# Substitutions in a nanobody against a Nitrospira prolyl isomerase

The target is a peptidyl-prolyl cis-trans isomerase from an unclassified Nitrospira, possibly a single domain of it.

Target sequence: MSASRMSKLQTHDLAVRRVRVGDTVRVDFLAWSEEGTLVDSSLFGEPLVFTIGQHTVMRGVEKLVIGMTVGESRTEQIPPDLAFGPYRPELSCQVSRSWLEAQGVVPIVGLGLDVRKKNDTLVRMIITGLDRYRVTLDANHRLAGKSIMVQLDLLEIVDYPNSDIHCA

Starting nanobody, numbered sequentially along the chain: QVQLVESGGGLVQAGDSLRLSCAASGRTSSILIMGWFRQAPGKERERVASIIVGDGSTDYADSVKGRFTISRDNAKRTLYLQMNTLKPEDTAVYYCAAAVPFRLTYWGQGTQVTVSS

The predicted pose of the binder on its target:
């Protein structure tokens, strides 16, 4: 390949602006569970605006947007480590069904309860299982230990050349 | 694939009402959220209203709250936008949109709404 041909290829590559750490971006997004349930989307509000490296959005989203060009769409499965974290079995416990019913609770899977701990703090727990004798309470995020699917459309790389502060 | 066809636009006077419809066809069972957007001449496309298919919860742009109502007929796979107390600033092309897995949105062709003073 001649030096002139190599120069043209390099010039063409340099014309494409790609997202990198420190950039501020505007994206549309759709996030859903592997079961097909909506997790979140920008369609409820404004496009998501964030700066990569400021940790103001889910880590999986920060990683996904790196290297994108304006107008590009990407879809990836985001593992728990980069989403809502691992499932923590120690945040789940079983209690007596009859004891819970004696407190005036009718146990139903999905019911949320505020449980008062020994140190007088309240912990939000969800009933995730029940049988004749036991009720399972769980303080994990409902997506803990689960991957999610995220699709991003990069709308804009926001350009703040030189500074956004006048007195610098 | 999902196809969206809007209807119900037209020319009306300020204070009038219109009802927009969006018929969805194709593989509609994977739709997670639907919405209405609008684009006035020389302006960016903006969200008007959205509805979550699974639980029916709705959200509205501030400029239309109290005047517009989004609703959906699951059996007919049709999305509606009831627009009451229309103002000249509501003049725009209105688009239906649907979000599904592995594609952020499908868009309709748009329907013109013109509100004269």

All structures and outcomes here are computed predictions, and none is measured.

1. Pro101Trp/Phe102Leu probably makes a worse binder. In the starting template, these CDR3 residues both rest on the target's Trp32, and Phe102 also touches Thr75 and Met149 while its backbone hydrogen-bonds to Gln151. The variant cannot be placed reliably, so its contacts are unknown. Trading a rigid proline for a bulky tryptophan may disturb the loop's shape.

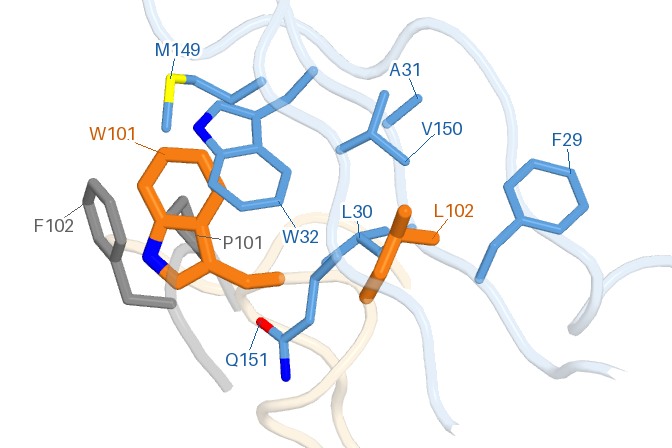
Pro101Trp/Phe102Leu overlaid on the template's pose near target Leu30, Trp32, Met149 and Gln151, with old side chains gray, new ones orange and target residues blue. The close-ups each come from a single predicted structure, whose polar contacts are dashed; the text follows the consensus of the predictions, so the two can differ.

2. Carrying Pro101Arg/Phe102Val, the predicted complex appears far less stable than the template. Again, no dependable binding arrangement emerges. Arginine would bring a flexible, charged side chain to the target's Trp32, and valine is probably too short to cover the surface that phenylalanine does.

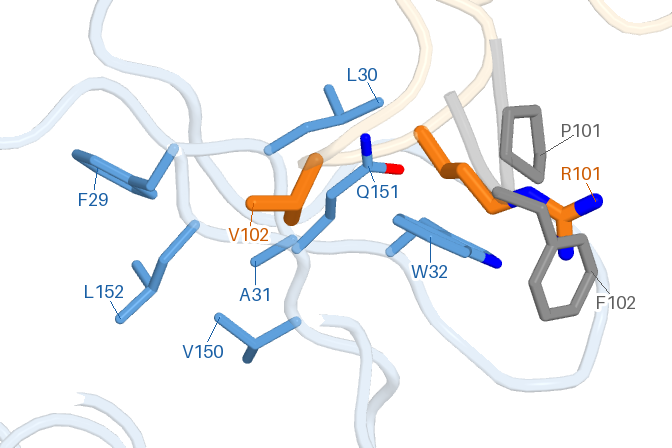
Pro101Arg/Phe102Val overlaid on the template's pose near target Leu30, Trp32 and Gln151.

3. When Phe102Leu/Leu104Pro is introduced, predicted binding improves, and this design becomes the template. Leu102 keeps the target's Trp32, Thr75 and the backbone bond to Gln151, but loses Met149. Pro104 largely gives up the old leucine's packing on target Gln151 and Asp153.

Elsewhere, binder Ile33 reaches target Leu38, and binder Ala99 and Thr105 reach Phe44, while some contacts with target Leu30, Trp32 and Gln151 fall away. Proline may settle CDR3 into a more suitable shape, though neither substitution is tested alone. Since leucine is tolerated at 102 here, Trp101 is the likelier problem in design 1.

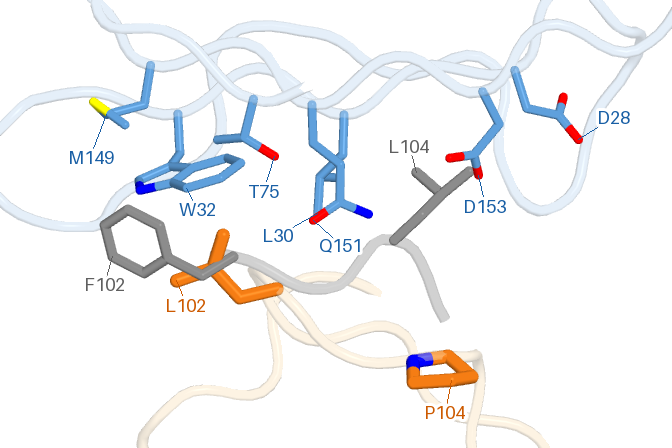
Phe102Leu/Leu104Pro with target Trp32, Thr75, Met149, Gln151 and Asp153.

4. Ser50Val/Leu102Phe on this target is a probable improvement, and both substitutions carry forward. In CDR2, Ser50 touches only the target's Phe44, whereas Val50 also meets Leu43, its neighbor in a short helix. A nonpolar side chain is a natural match for that greasy pair. The restored Phe102 recovers target Met149 and keeps its other partners.

Binder Leu32 also regains target Trp32, and binder Ile33 adds Ser41 and Leu43, although binder Phe37, Ala97 and Ala99 leave Phe44. Fuller hydrophobic packing at either substituted position could explain the gain.

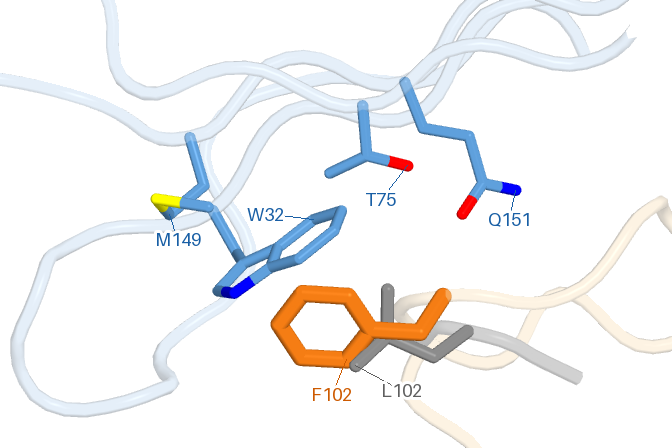
Leu102Phe with target Trp32, Thr75, Met149 and Gln151.

5. Val50Pro/Ala99Ile is probably a much worse binder. Pro50 still touches the target's Leu43 and Phe44, and Ile99 in CDR3 touches Leu30 just as alanine does, but the nanobody shifts position. Its Leu32 loses target Leu30 and its Ile33 loses Ser41 and Leu43, while its Arg47 and Asp59 make new contacts on the helix. Proline may distort the strand leading into CDR2, or isoleucine may need more room than is available.

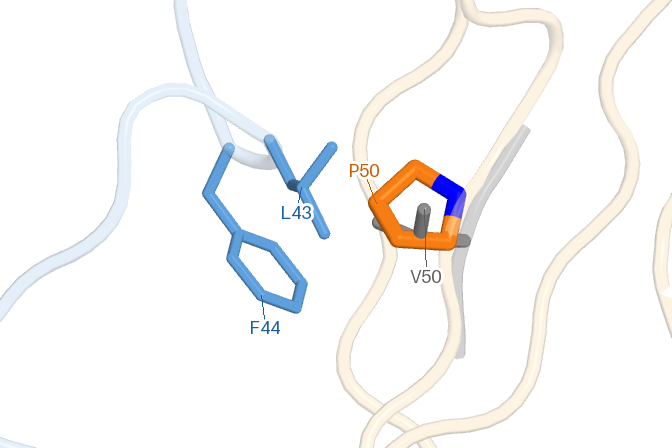
Val50Pro with target Leu43 and Phe44, the old binder overlaid on the new pose.

6. With Ala99Ser/Pro101Val, the modelled complex looks much less stable than the template. The original CDR3 residues lie against the target's Leu30 and Trp32, respectively, and the variant finds no convincing fit. Serine would put a hydroxyl beside a nonpolar side chain. Valine stays hydrophobic but lacks proline's hold on the backbone.

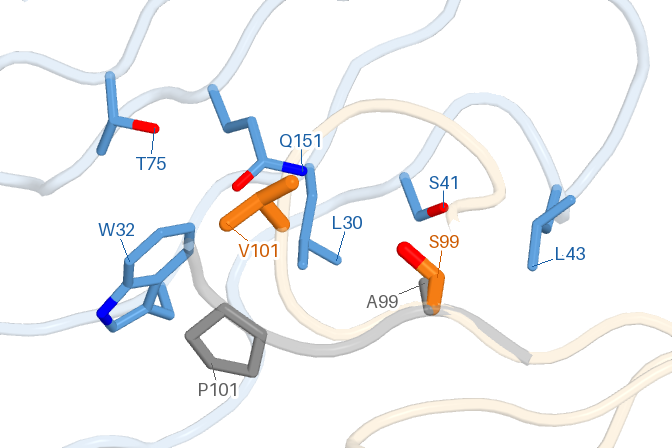
Ala99Ser/Pro101Val overlaid on the template's pose near target Leu30, Trp32 and Leu43.

7. Introducing Pro101Trp/Pro104Val sharply weakens predicted binding. In the template, Pro101 sits on the target's Trp32, while Pro104 only grazes Ser73, Gln151 and Asp153. The variant's placement is too uncertain to interpret. Removing both prolines may loosen CDR3, and the poor showing of Trp101 echoes design 1, this time with Phe102 intact.

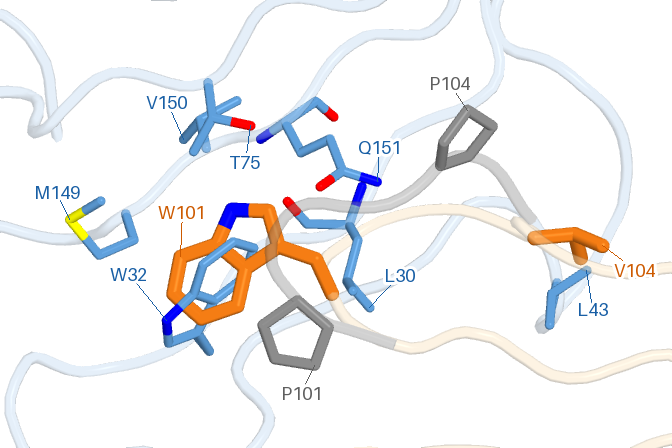
Pro101Trp/Pro104Val overlaid on the template's pose near target Leu30, Trp32, Met149 and Gln151.

8. Ala98Ser/Thr105Asp is a probable large impairment. At the two ends of CDR3, Ala98 and Thr105 both brush the target's Leu43, and Thr105 also lies near Asp153. Such light contacts explain little, and the variant has no trustworthy pose. Aspartate might be repelled by target Asp153, or the pair might upset the base of the loop.

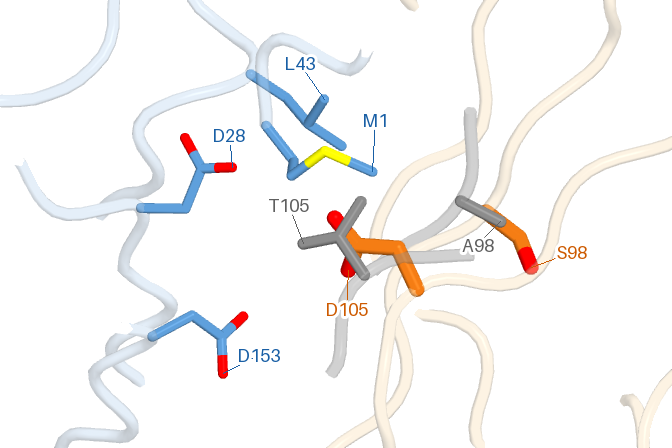
Ala98Ser/Thr105Asp with target Asp28, Leu43 and Asp153.

9. Ile52Trp/Ala98Phe probably binds far worse. Trp52 in CDR2 touches the same target residues as isoleucine, Leu38 and Phe44, while Phe98 makes no lasting contact in place of alanine's faint one with Leu43. The nanobody moves, separating its Leu32, Ile33 and Ala97 from target Leu38, Ser41 and Leu43, respectively. The added bulk seems to displace existing packing without finding new partners.

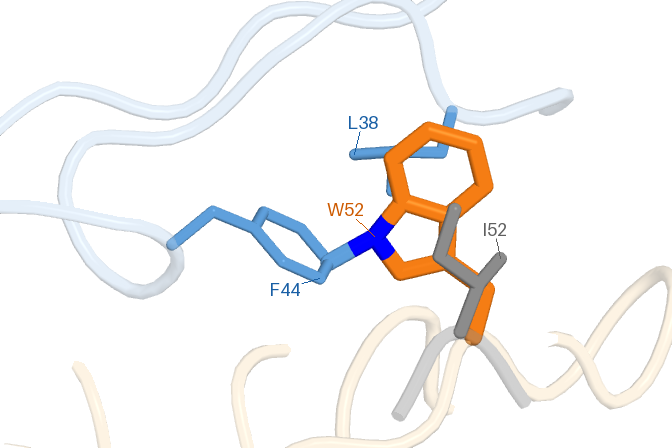
Ile52Trp with target Leu38 and Phe44.

10. Carrying Ala99Met/Phe102Gln, the complex is predicted to be far less stable than the template. Met99 extends beyond the target's Leu30 to Asp28, Phe29 and Leu43. Gln102 keeps Thr75 and the backbone bond to Gln151 but loses Trp32 and Met149. Binder Pro101 gains target Leu30, while binder Trp107 loses Leu43.

A longer reach evidently does not guarantee a better design. Polar glutamine is probably a poor stand-in for the aromatic ring, and methionine may also crowd its neighbors.

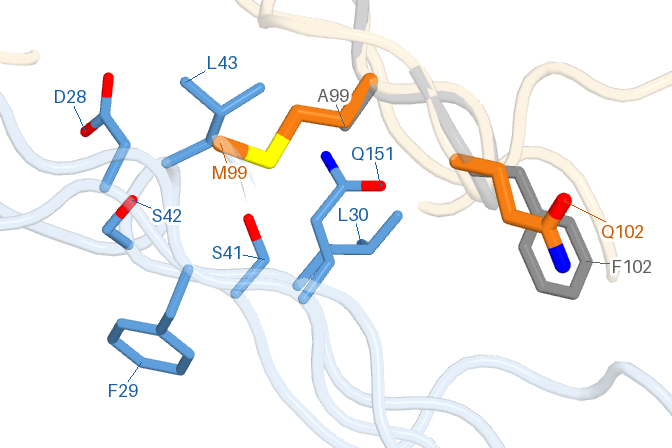
Ala99Met/Phe102Gln with target Asp28, Phe29, Leu30, Leu43 and Gln151.

11. When Ile33Leu/Pro101Gly goes into the template, modelled binding is greatly weakened. Ile33 in CDR1 nestles among the target's Leu38, Ser41, Leu43 and Phe44, and Pro101 covers Trp32. No clear pose is found for the variant. Glycine removes both a packing surface and a backbone restraint, while leucine's different branching may fit poorly where isoleucine sits.

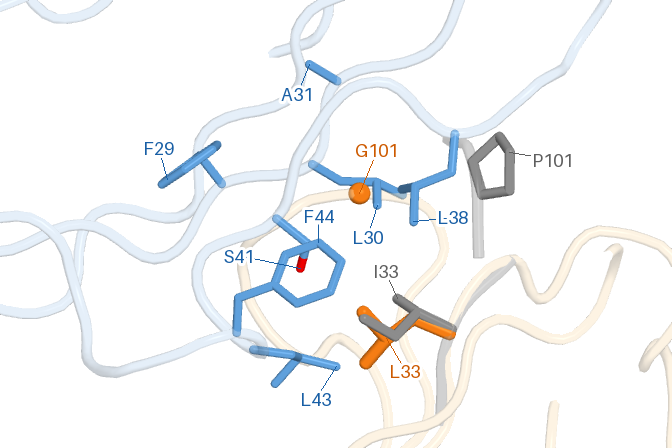
Ile33Leu/Pro101Gly overlaid on the template's pose near target Leu30, Leu38, Leu43 and Phe44.

12. Ala99Met/Val100Asn on this target is a likely severe impairment. Ala99 normally rests on the target's Leu30, and Val100 lightly touches Leu30 and Gln151. The prediction cannot settle on a position for this variant. Met99 now fares badly even with Phe102 present, which suggests limited room at 99, though the polar Asn100 may share the blame.

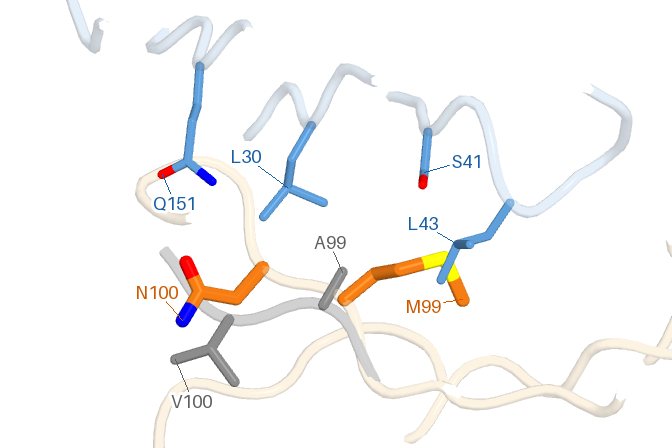
Ala99Met/Val100Asn overlaid on the template's pose near target Leu30, Leu43 and Gln151.

13. Arg103Trp/Pro104Tyr is probably a far worse binder. In the template, Arg103 hydrogen-bonds to the target's Gln151 through its backbone, and Pro104 skims Ser73, Gln151 and Asp153. How the variant would bind remains unresolved. Tryptophan could in principle make the same backbone bond, so the trouble may be that adjacent large rings reshape CDR3 or suit these polar strands poorly.

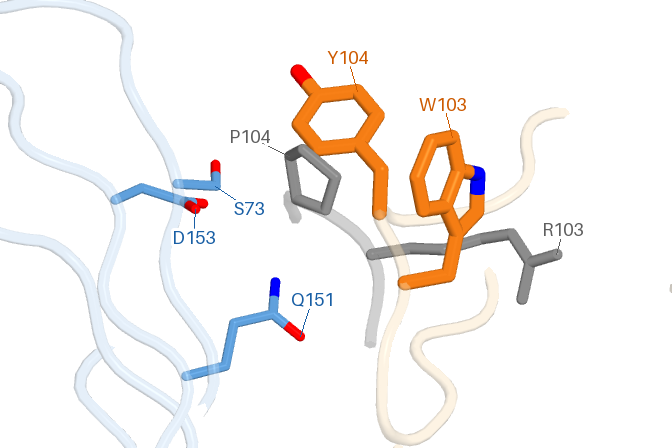
Arg103Trp/Pro104Tyr with target Ser73, Gln151 and Asp153.

14. Carrying Leu32Trp/Pro104Arg, the predicted complex appears more stable, and this design becomes the template. In CDR1, the binder's new tryptophan keeps leucine's contacts with target Trp32 and Leu38, and trades Leu30 for Gly36 in a loop. Arg104 goes well beyond proline's light touch, packing on target Ser73 and hydrogen-bonding to the backbone of Gly71.

The framework joins in too: binder Glu44 forms a salt bridge with target Arg26, and binder Arg45 forms one with Asp28 and leans on Pro47. Binder Ile33 and Ala97 lose target Ser41 and Leu43, respectively. A broad ring on the nonpolar patch and a long hydrogen-bond donor at the polar edge are both plausible benefits, but their shares cannot be separated.

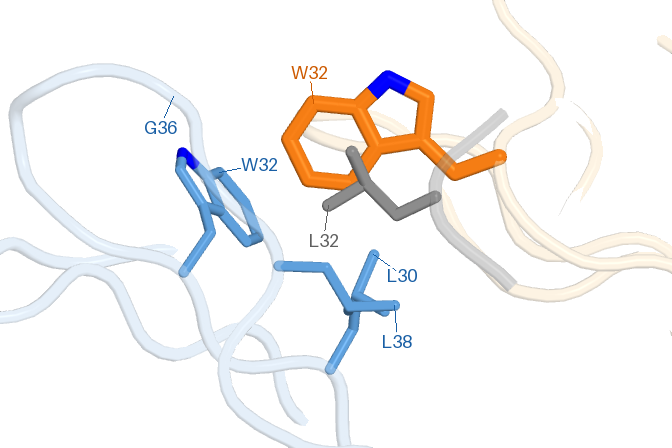
Binder Leu32Trp with target Leu30, Trp32, Gly36 and Leu38.

15. With Phe102Val/Arg104Leu introduced, predicted binding is much weaker. The substitutions remove the ring that spans the target's Trp32, Thr75 and Met149, along with the arginine that reaches Gly71 and Ser73. The variant has no credible pose. Leu104 is compatible with binding in the starting model, and Val102 also appears in the poorly placed design 2, so valine is the stronger suspect.

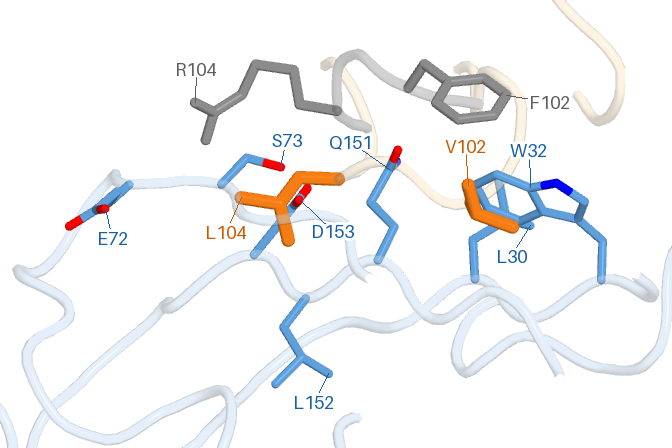
Phe102Val/Arg104Leu overlaid on the template's pose near target Trp32, Ser73, Gln151 and Asp153.

The best overall is design 14, which differs from the start by Leu32Trp/Ser50Val/Leu104Arg. Its interface is confidently modelled, and it is predicted to bind far better than the starting nanobody.

Final sequence: QVQLVESGGGLVQAGDSLRLSCAASGRTSSIWIMGWFRQAPGKERERVAVIIVGDGSTDYADSVKGRFTISRDNAKRTLYLQMNTLKPEDTAVYYCAAAVPFRRTYWGQGTQVTVSS

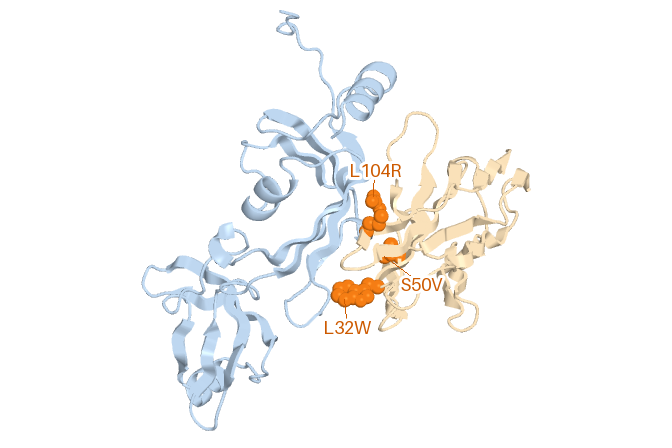
The final complex, with the target pale blue, the binder pale orange and side chains that differ from the start shown as orange spheres.

On this target, the predictions favor close hydrophobic cover of Leu30, Trp32, Leu38, Leu43 and Phe44. The binder supplies it with a broad aromatic at 32, branched nonpolar residues at 33, 50 and 52, a small alanine at 99 and proline at 101. Phenylalanine at 102 extends the cover to target Thr75 and Met149, while leucine there is tolerated with less reach.

Around that patch, the models favor polar partners. The CDR3 backbone hydrogen-bonds to target Ser73, Gln151 and Asp153, and binder Arg104 reaches Gly71. In the framework, Glu44 and Arg45 pair with target Arg26 and Asp28, and Arg47 holds the backbone of target Phe44.

The predictions discourage replacing binder Pro101 or Ala99, putting valine or glutamine at 102, proline at 50 or aspartate at 105, and adding large rings at 52 and 98 or at 103 and 104. All of these substitutions come in pairs, so each warning is firmer for the combination than for any single residue.